Scientist: The target is a DUF6642 family protein from Xanthomonadaceae, possibly a single domain of it: MEKGHGVFCIEGEWERDLRDQSSIRPLVEFLANSDNQVAPIYRRAATIDTFSYFVSQWKDYPAHTIGYFSFHGEKGSLSLGRDRLDLSSLGALLKGACKNKHIVLSSCQTLNVPGEQLAAFRRQTGARSVSGYRKSPDWIEASAFDVILMTNLLYHDSPSRTEAWLLKRCAGLMDAYGFVIDYRSRVRS

The starting minibinder is: MKKEKIEKLVDKLIDVLKELMPSASSETIEEIRRKVAEAVEKEGGDEDLIILVVLALLDVLKEFKER

Predicted complex (target, then binder):
């Protein structure tokens, strides 16, 4: 397979006006300026069916170890067109796609849920880690923070090391944004 | 050279920022570029260059919001 690791990105529609072309794609492409990263996969999904079609194929791209899902959010859910996709339903769509991979949810408030619900979502998907936001950070700032997070995850290949790094360097930003990351604890080992 | 690579990354990031903030004035964008470049030049260590440049941007944006 390809050397290095990369990002599998699915982005929603931000505005109802079809002439609006707002997108995080330039930032995803900027992230890929590392010599050791594979080219990102990028798709837009305005409906649950389209999102499901693309994530069902994510397992076929083992080098793309980060799923970067960027949508409008609300407490405990993502917005796709007229539909809401709560964490349980999202987990069902992602089940079997996330072995040895990380889920990064770029959406406001989607992970403003109890820790056990977040942990249950991670276990449902089988992902190594799940991260996102409990608050509603500024869009540009959250997107920039996502780049730091994903670059660090690709570099360390260890969510516990990434969290430790973020707490050392970015604790204020994490608190301001309500950033959370969940992964299997080493307490039992 | 590390400095040349950083300058290229800063330029690319600022081009991205222009796309994300299309209503920002040229003066504002250039102030951000200058401050990001200064912040990155002060940084030492073994951090990934993408992380260094983007951290500098976040620090500058926070300062900009507080004005």
């Amino acid at each position: 397979m390809e050397k290095g690791h990369g990002v599998f990105c699915i982005e929603g529609e931000w505005e109802r006006d079809l002439r609006d072309q707002s997108s995080i794609r330039p930032l995803v492409e900027f992230l890929a300026n590392s010599d050791n990263q594979v080219a990102p996969i990028y798709r837009r999904a305005a409906t649950i069916d389209t999102f499901s079609y693309f994530v069902s194929q994510w397992k076929d791209y083992p080098a793309h170890t980060i799923g970067y899902f960027s949508f409008h959010g609300e407490k405990g859910s993502l917005s796709l067109g007229r539909d809401r996709l709560d964490l349980s339903s999202l987990g069902a769509l992602l089940k079997g796609a996330c072995k040895n991979k990380h889920i990064v949810l770029s959406s406001c408030q989607t992970l403003n849920v109890p820790g056990e619900q977040l942990a249950a979502f991670r276990r449902q998907t089988g992902a190594r880690s799940v991260s996102g936001y409990r608050k509603s950070p500024d869009w540009i700032e959250a997107s920039a923070f996502d780049v730091i997070l994903m670059t660090n995850l690709l570099y360390h290949d260890s969510p516990s090391r990434t969290e430790a790094w973020l707490l050392k360097r970015c604790a204020g930003l994490m608190d301001a944004y309500g950033f959370v990351i969940d992964y299997r604890s080493r307490v039992r080992s | 050279m590390k400095k040349e690579k950083i300058e290229k990354l800063v330029d690319k990031l600022i081009d991205v920022l222009k796309e994300l903030m299309p209503s920002a004035s040229s003066e504002t964008i250039e102030e951000i570029r200058r401050k990001v470049a200064e912040a990155v030049e002060k940084e030492g260590g073994d951090e990934d260059l993408i992380i260094l440049v983007v951290l500098a941007l976040l620090d500058v944006l926070k300062e900009f919001k507080e004005r």

Where do they meet?

Colleague: Binder helices 1 and 3 cover a largely hydrophobic, helical surface of the target, including P26, F30, W139, I140, A144, I148 and W165, with charged D35, E141 and R169 around it. All structures and effects here come from computer prediction, and real binding may differ.

Scientist: Binder I51, in helix 3, rests against target T151, N152 and W165. Does I51M give better affinity than the starting design, our baseline?

Colleague: No, predicted affinity is much poorer. Methionine keeps those neighbours, but binder I50 loses target F30. Possibly the compact, branched isoleucine seats the helix better.

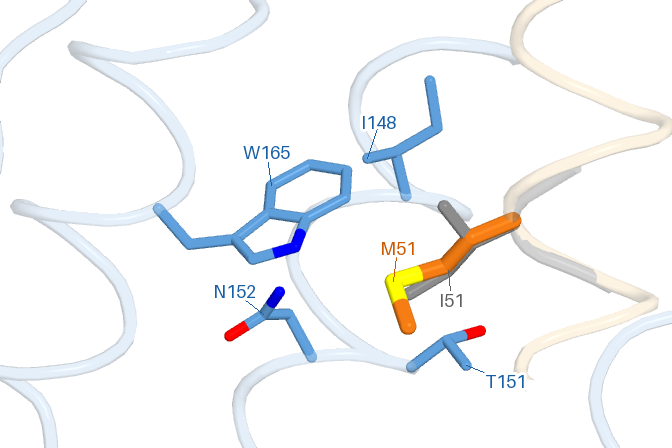
I51M beside target I148, T151, N152 and W165, with the old side chain gray, the new one orange and target residues blue. Here and below, any dashes link polar atoms that lie close in one sampled model; some don't hold up in repeat predictions, and the text doesn't count them.

Scientist: L20, in helix 1, touches target W139 and I140. Does L20M leave binding unchanged?

Colleague: No, predicted binding goes up. Methionine retains both and adds target I24, probably because its longer, flexible chain reaches further across the hydrophobic patch. This mutant becomes the baseline.

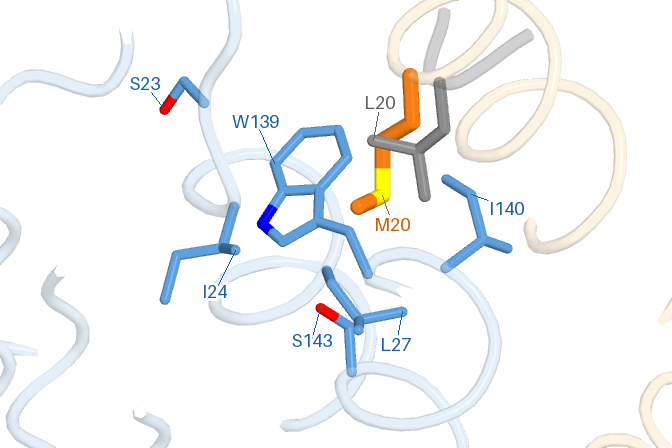
L20M with target I24, W139 and I140.

Scientist: K12, in helix 1, lies against target F30 and N33, and M20 against I24, W139 and I140. Tell me if K12Q with M20L compromises binding.

Colleague: Yes, predicted binding is badly compromised. Glutamine keeps F30 and hydrogen-bonds to N33, while leucine gives up I24. Undoing the methionine probably contributes, but glutamine's own effect isn't isolated.

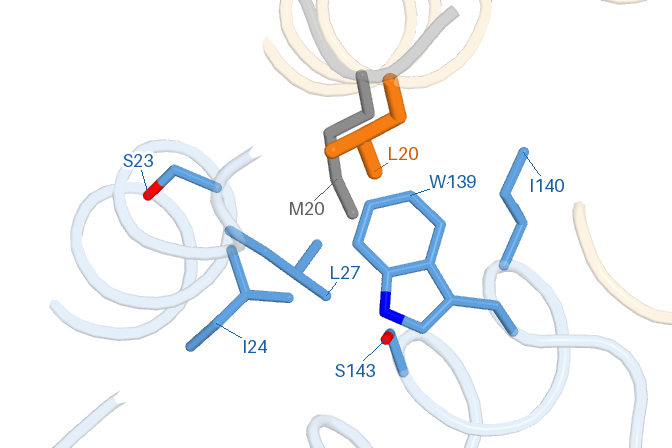
M20L with target I24, W139 and I140.

Scientist: M21, in the following loop, shares target I140 with M20. Does M20L with M21N compromise binding relative to the baseline?

Colleague: Yes, severely, in the model. Leucine holds only W139, asparagine finds no lasting partner, and contacts shift elsewhere. Uncovering hydrophobic I140 may be costly, though the mutations can't be judged separately.

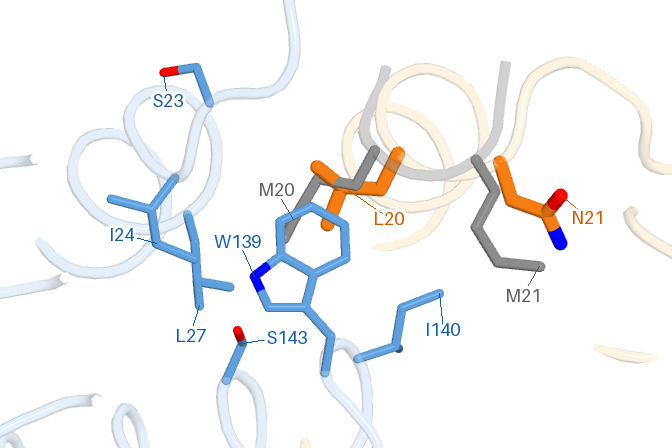
M20L and M21N near target I24, W139 and I140.

Scientist: Loop residue E47 forms a salt bridge with target R169. I'm curious whether E47F leaves the target bound more firmly.

Colleague: No, less firmly, by prediction. Phenylalanine leans on target W165, but the salt bridge goes, and helix 1 loses some contact with F30 and N33. An aromatic ring seems a poor substitute for an acid beside arginine.

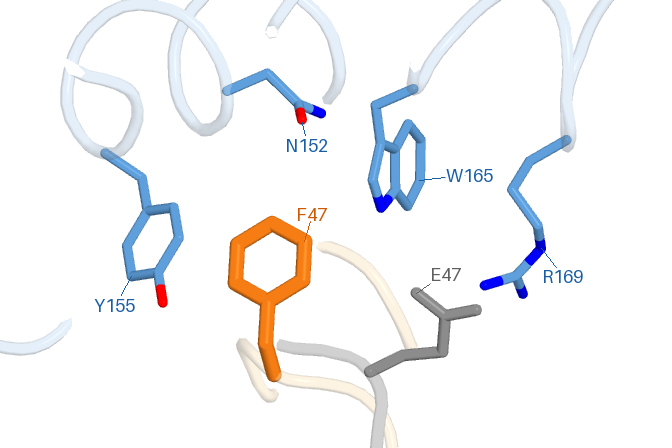
E47F near target W165 and R169.

Scientist: V54, in helix 3, sits among target F30, A144 and I148. Is V54K an improvement?

Colleague: No, it's predicted to be a big step backward. The model can't place this mutant reliably, so its contacts are unknown. Burying a charge among nonpolar residues is the likely problem.

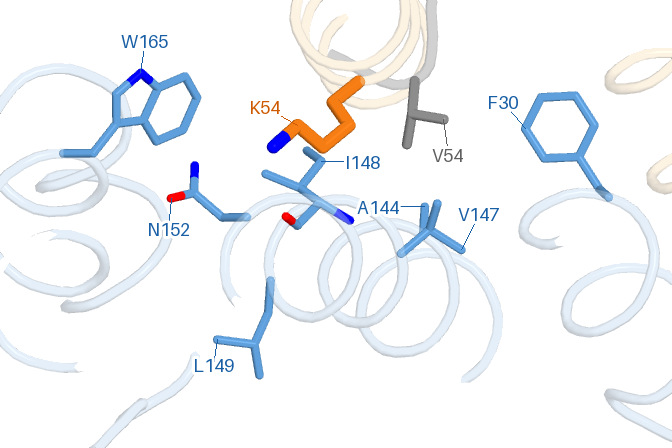
V54K laid onto the baseline's pose, near target F30, A144 and I148.

Scientist: I50, also in helix 3, touches target F30 and S34. Does I50Y give better affinity?

Colleague: No, computed affinity is far poorer. No trustworthy binding arrangement emerges, and I'd infer that tyrosine's ring is too bulky for this space.

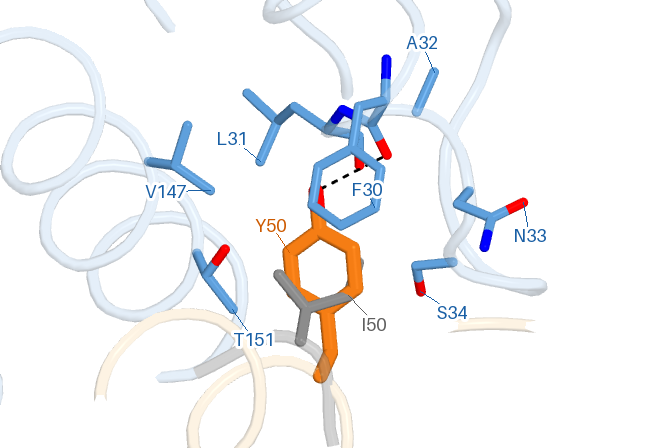
I50Y near target F30, N33 and S34.

Scientist: E43, in helix 2, only grazes target R169 in the baseline. Does E43Q leave binding unchanged?

Colleague: Yes, essentially unchanged in the prediction. Glutamine makes no consistent contact, suggesting that this peripheral charge contributes little. The baseline keeps E43.

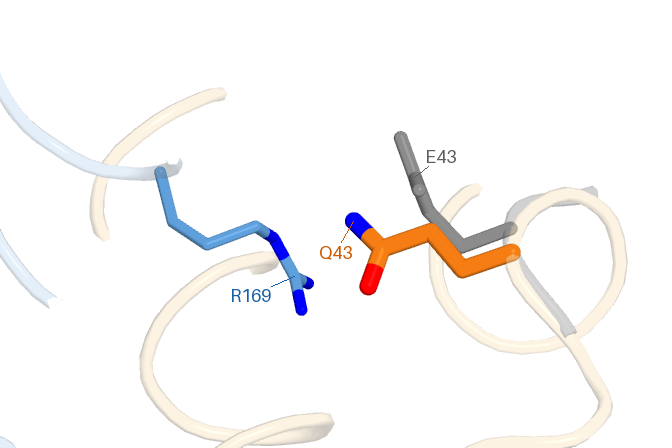
E43Q and target R169.

Scientist: L58, in helix 3, lies against target E141 and A144. Tell me if L58N compromises binding.

Colleague: Yes, predicted binding suffers greatly, and the binder's placement becomes uncertain. A shorter, polar amide probably can't replace leucine's nonpolar packing against that target helix.

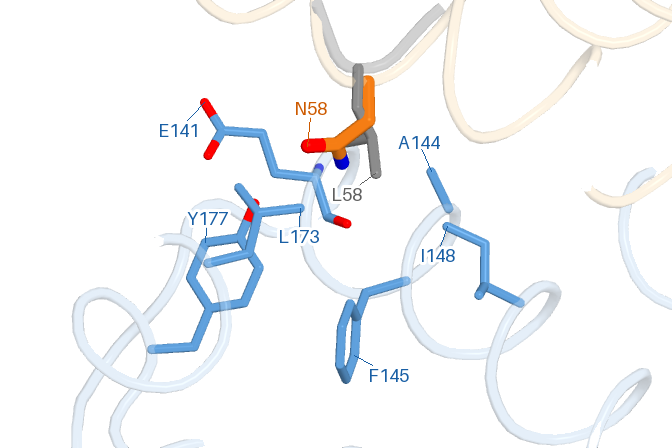
L58N near target E141, A144 and F145.

Scientist: In helix 1, L9 touches target F30, and V16 touches P26, L27 and F30. Does L9I with V16A compromise binding?

Colleague: No, it's a predicted improvement. Isoleucine keeps F30, alanine keeps only P26, and binder M20 now reaches P26 too. A smaller residue at 16 may let the helix settle closer, and alanine favors helices, but neither mutation can take sole credit. Both join the baseline.

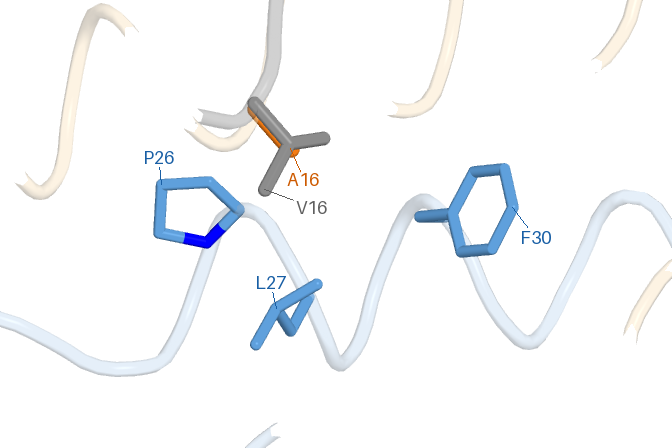
V16A with target P26, L27 and F30.

Scientist: E47 now rests on and hydrogen-bonds to target W165, besides pairing with R169. I51 touches I148, T151, N152 and W165. I'm curious whether E47K with I51V holds the target more firmly.

Colleague: No, far less firmly, the model says. Lysine loses W165 and the salt bridge, merely brushing R169, while the shorter valine loses N152. Either the charge reversal or the thinner packing could be responsible, or both.

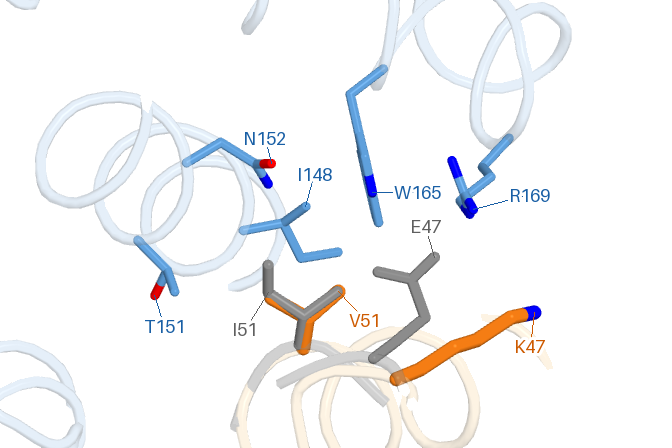
I51V and E47K near target N152, W165 and R169.

Scientist: L58 currently contacts target E141, A144 and F145. Is L58G an improvement?

Colleague: No, it's a major predicted setback, with no dependable model of the complex. Glycine removes the side chain and may loosen the helix. Like asparagine, it suggests this position needs hydrophobic bulk.

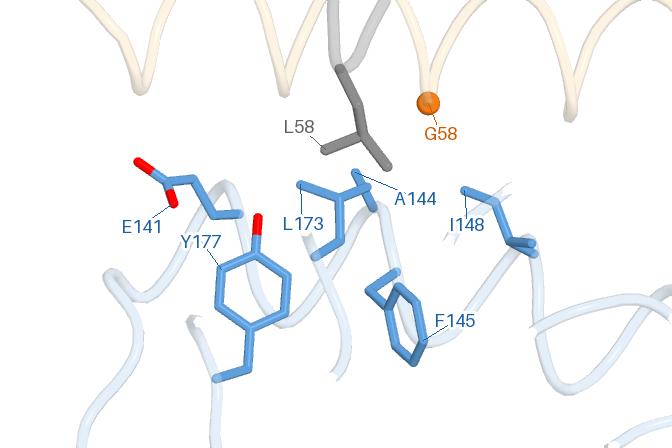
L58G near target E141, A144 and F145.

Scientist: V53, in helix 3, has only glancing contact with target F30. Does V53D give better affinity?

Colleague: No, expected affinity is much poorer. Aspartate still just skims F30, but binder V54 loses F30 while gaining V147, and E47 loses W165. The charge may disturb the binder's own packing and shift helix 3.

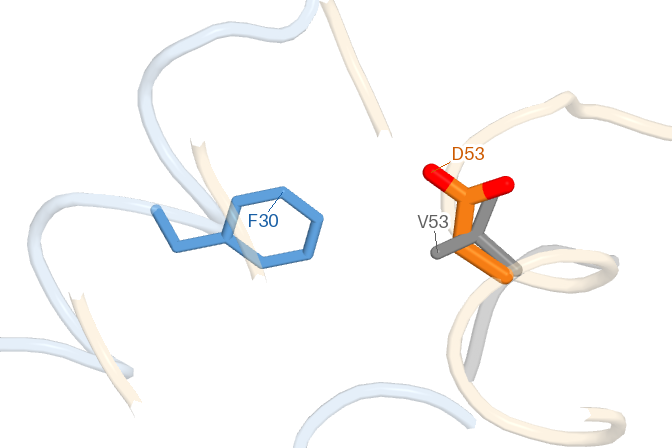
V53D and target F30.

Scientist: I51 still contacts target I148, T151, N152 and W165, while L61, further along helix 3, hardly reaches I140 and E141. Does I51M with L61Q leave binding unchanged?

Colleague: No, predicted binding drops sharply. Methionine loses I148, and glutamine stays as marginal as leucine. I51M alone was very costly earlier, so it may suffice here; L61Q's effect is unknown.

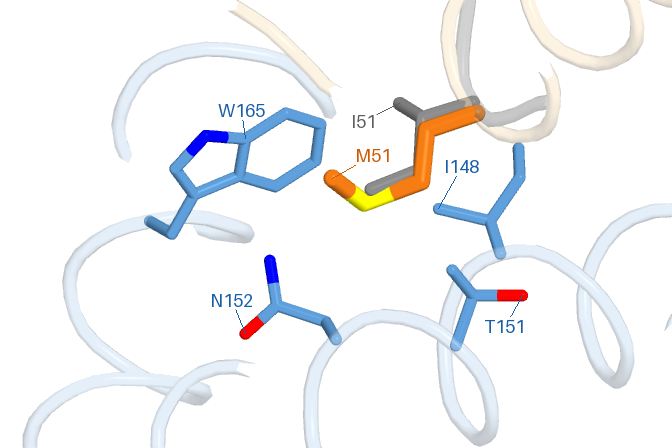
I51M with target I148, T151, N152 and W165.

Scientist: Back to V54, against target F30, A144 and I148. Tell me if V54M compromises binding.

Colleague: It doesn't; it strengthens predicted binding. Methionine keeps those contacts and adds target L27 and V147, apparently filling space that valine left open. Lysine is similarly long, so being nonpolar seems essential. This mutant is the new baseline.

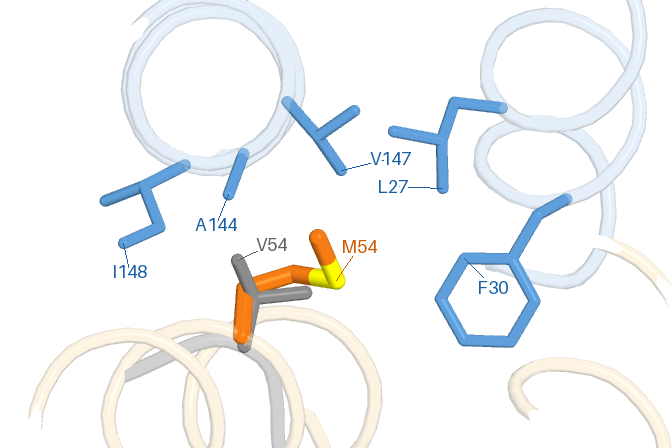
V54M with target L27, F30, A144, V147 and I148.

Scientist: A16 touches target P26, and E47 rests on and hydrogen-bonds to W165. Does A16K with E47K compromise binding?

Colleague: Yes, the model says it does. K16 keeps P26 and gains a salt bridge to target E29, but K47 loses W165 and puts positive charge near R169. Binder K12, M20 and D48 also lose contacts. Repulsion may outweigh the new bridge, though neither mutation is isolated.

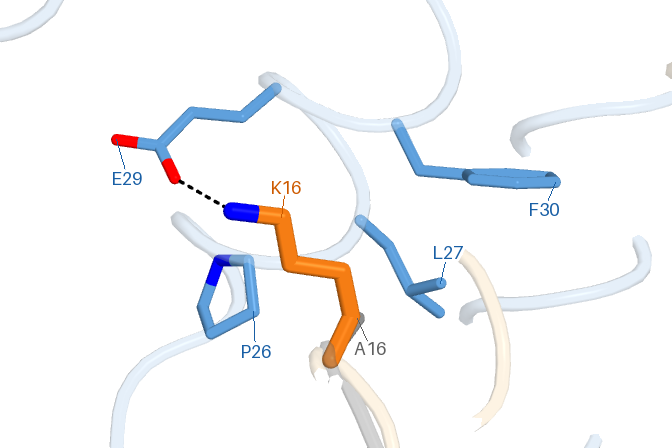
A16K with target P26, L27, E29 and F30.

Scientist: Which design comes out best?

Colleague: The one carrying L9I, V16A, L20M and V54M, which has a confidently modelled interface and is predicted to bind far better than the start: MKKEKIEKIVDKLIDALKEMMPSASSETIEEIRRKVAEAVEKEGGDEDLIILVMLALLDVLKEFKER

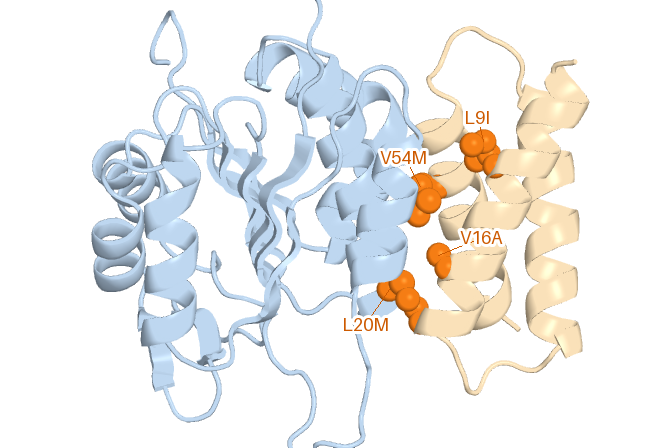
The final complex, with the target pale blue, the binder pale orange and side chains that differ from the start as orange spheres.

Scientist: So what does this target want from a binder?

Colleague: The predictions favor closely fitted nonpolar side chains. Methionine suits binder position 20, reaching target I24, W139 and I140, and position 54, between L27, F30, A144, V147 and I148. Helix 3 also does best with isoleucine at 50 against F30, isoleucine at 51 against I148 and W165, and leucine at 58 against A144 and F145. In helix 1, I9 and A16 are favored as a pair. At the edge, glutamate suits position 47, near target W165 and R169, whereas the charge at 43 appears dispensable.

They argue against lysine at 54, aspartate at 53, tyrosine at 50, methionine at 51, small or polar residues at 58, and phenylalanine or probably lysine at 47. Extra length appears to help only where there is hydrophobic space to fill.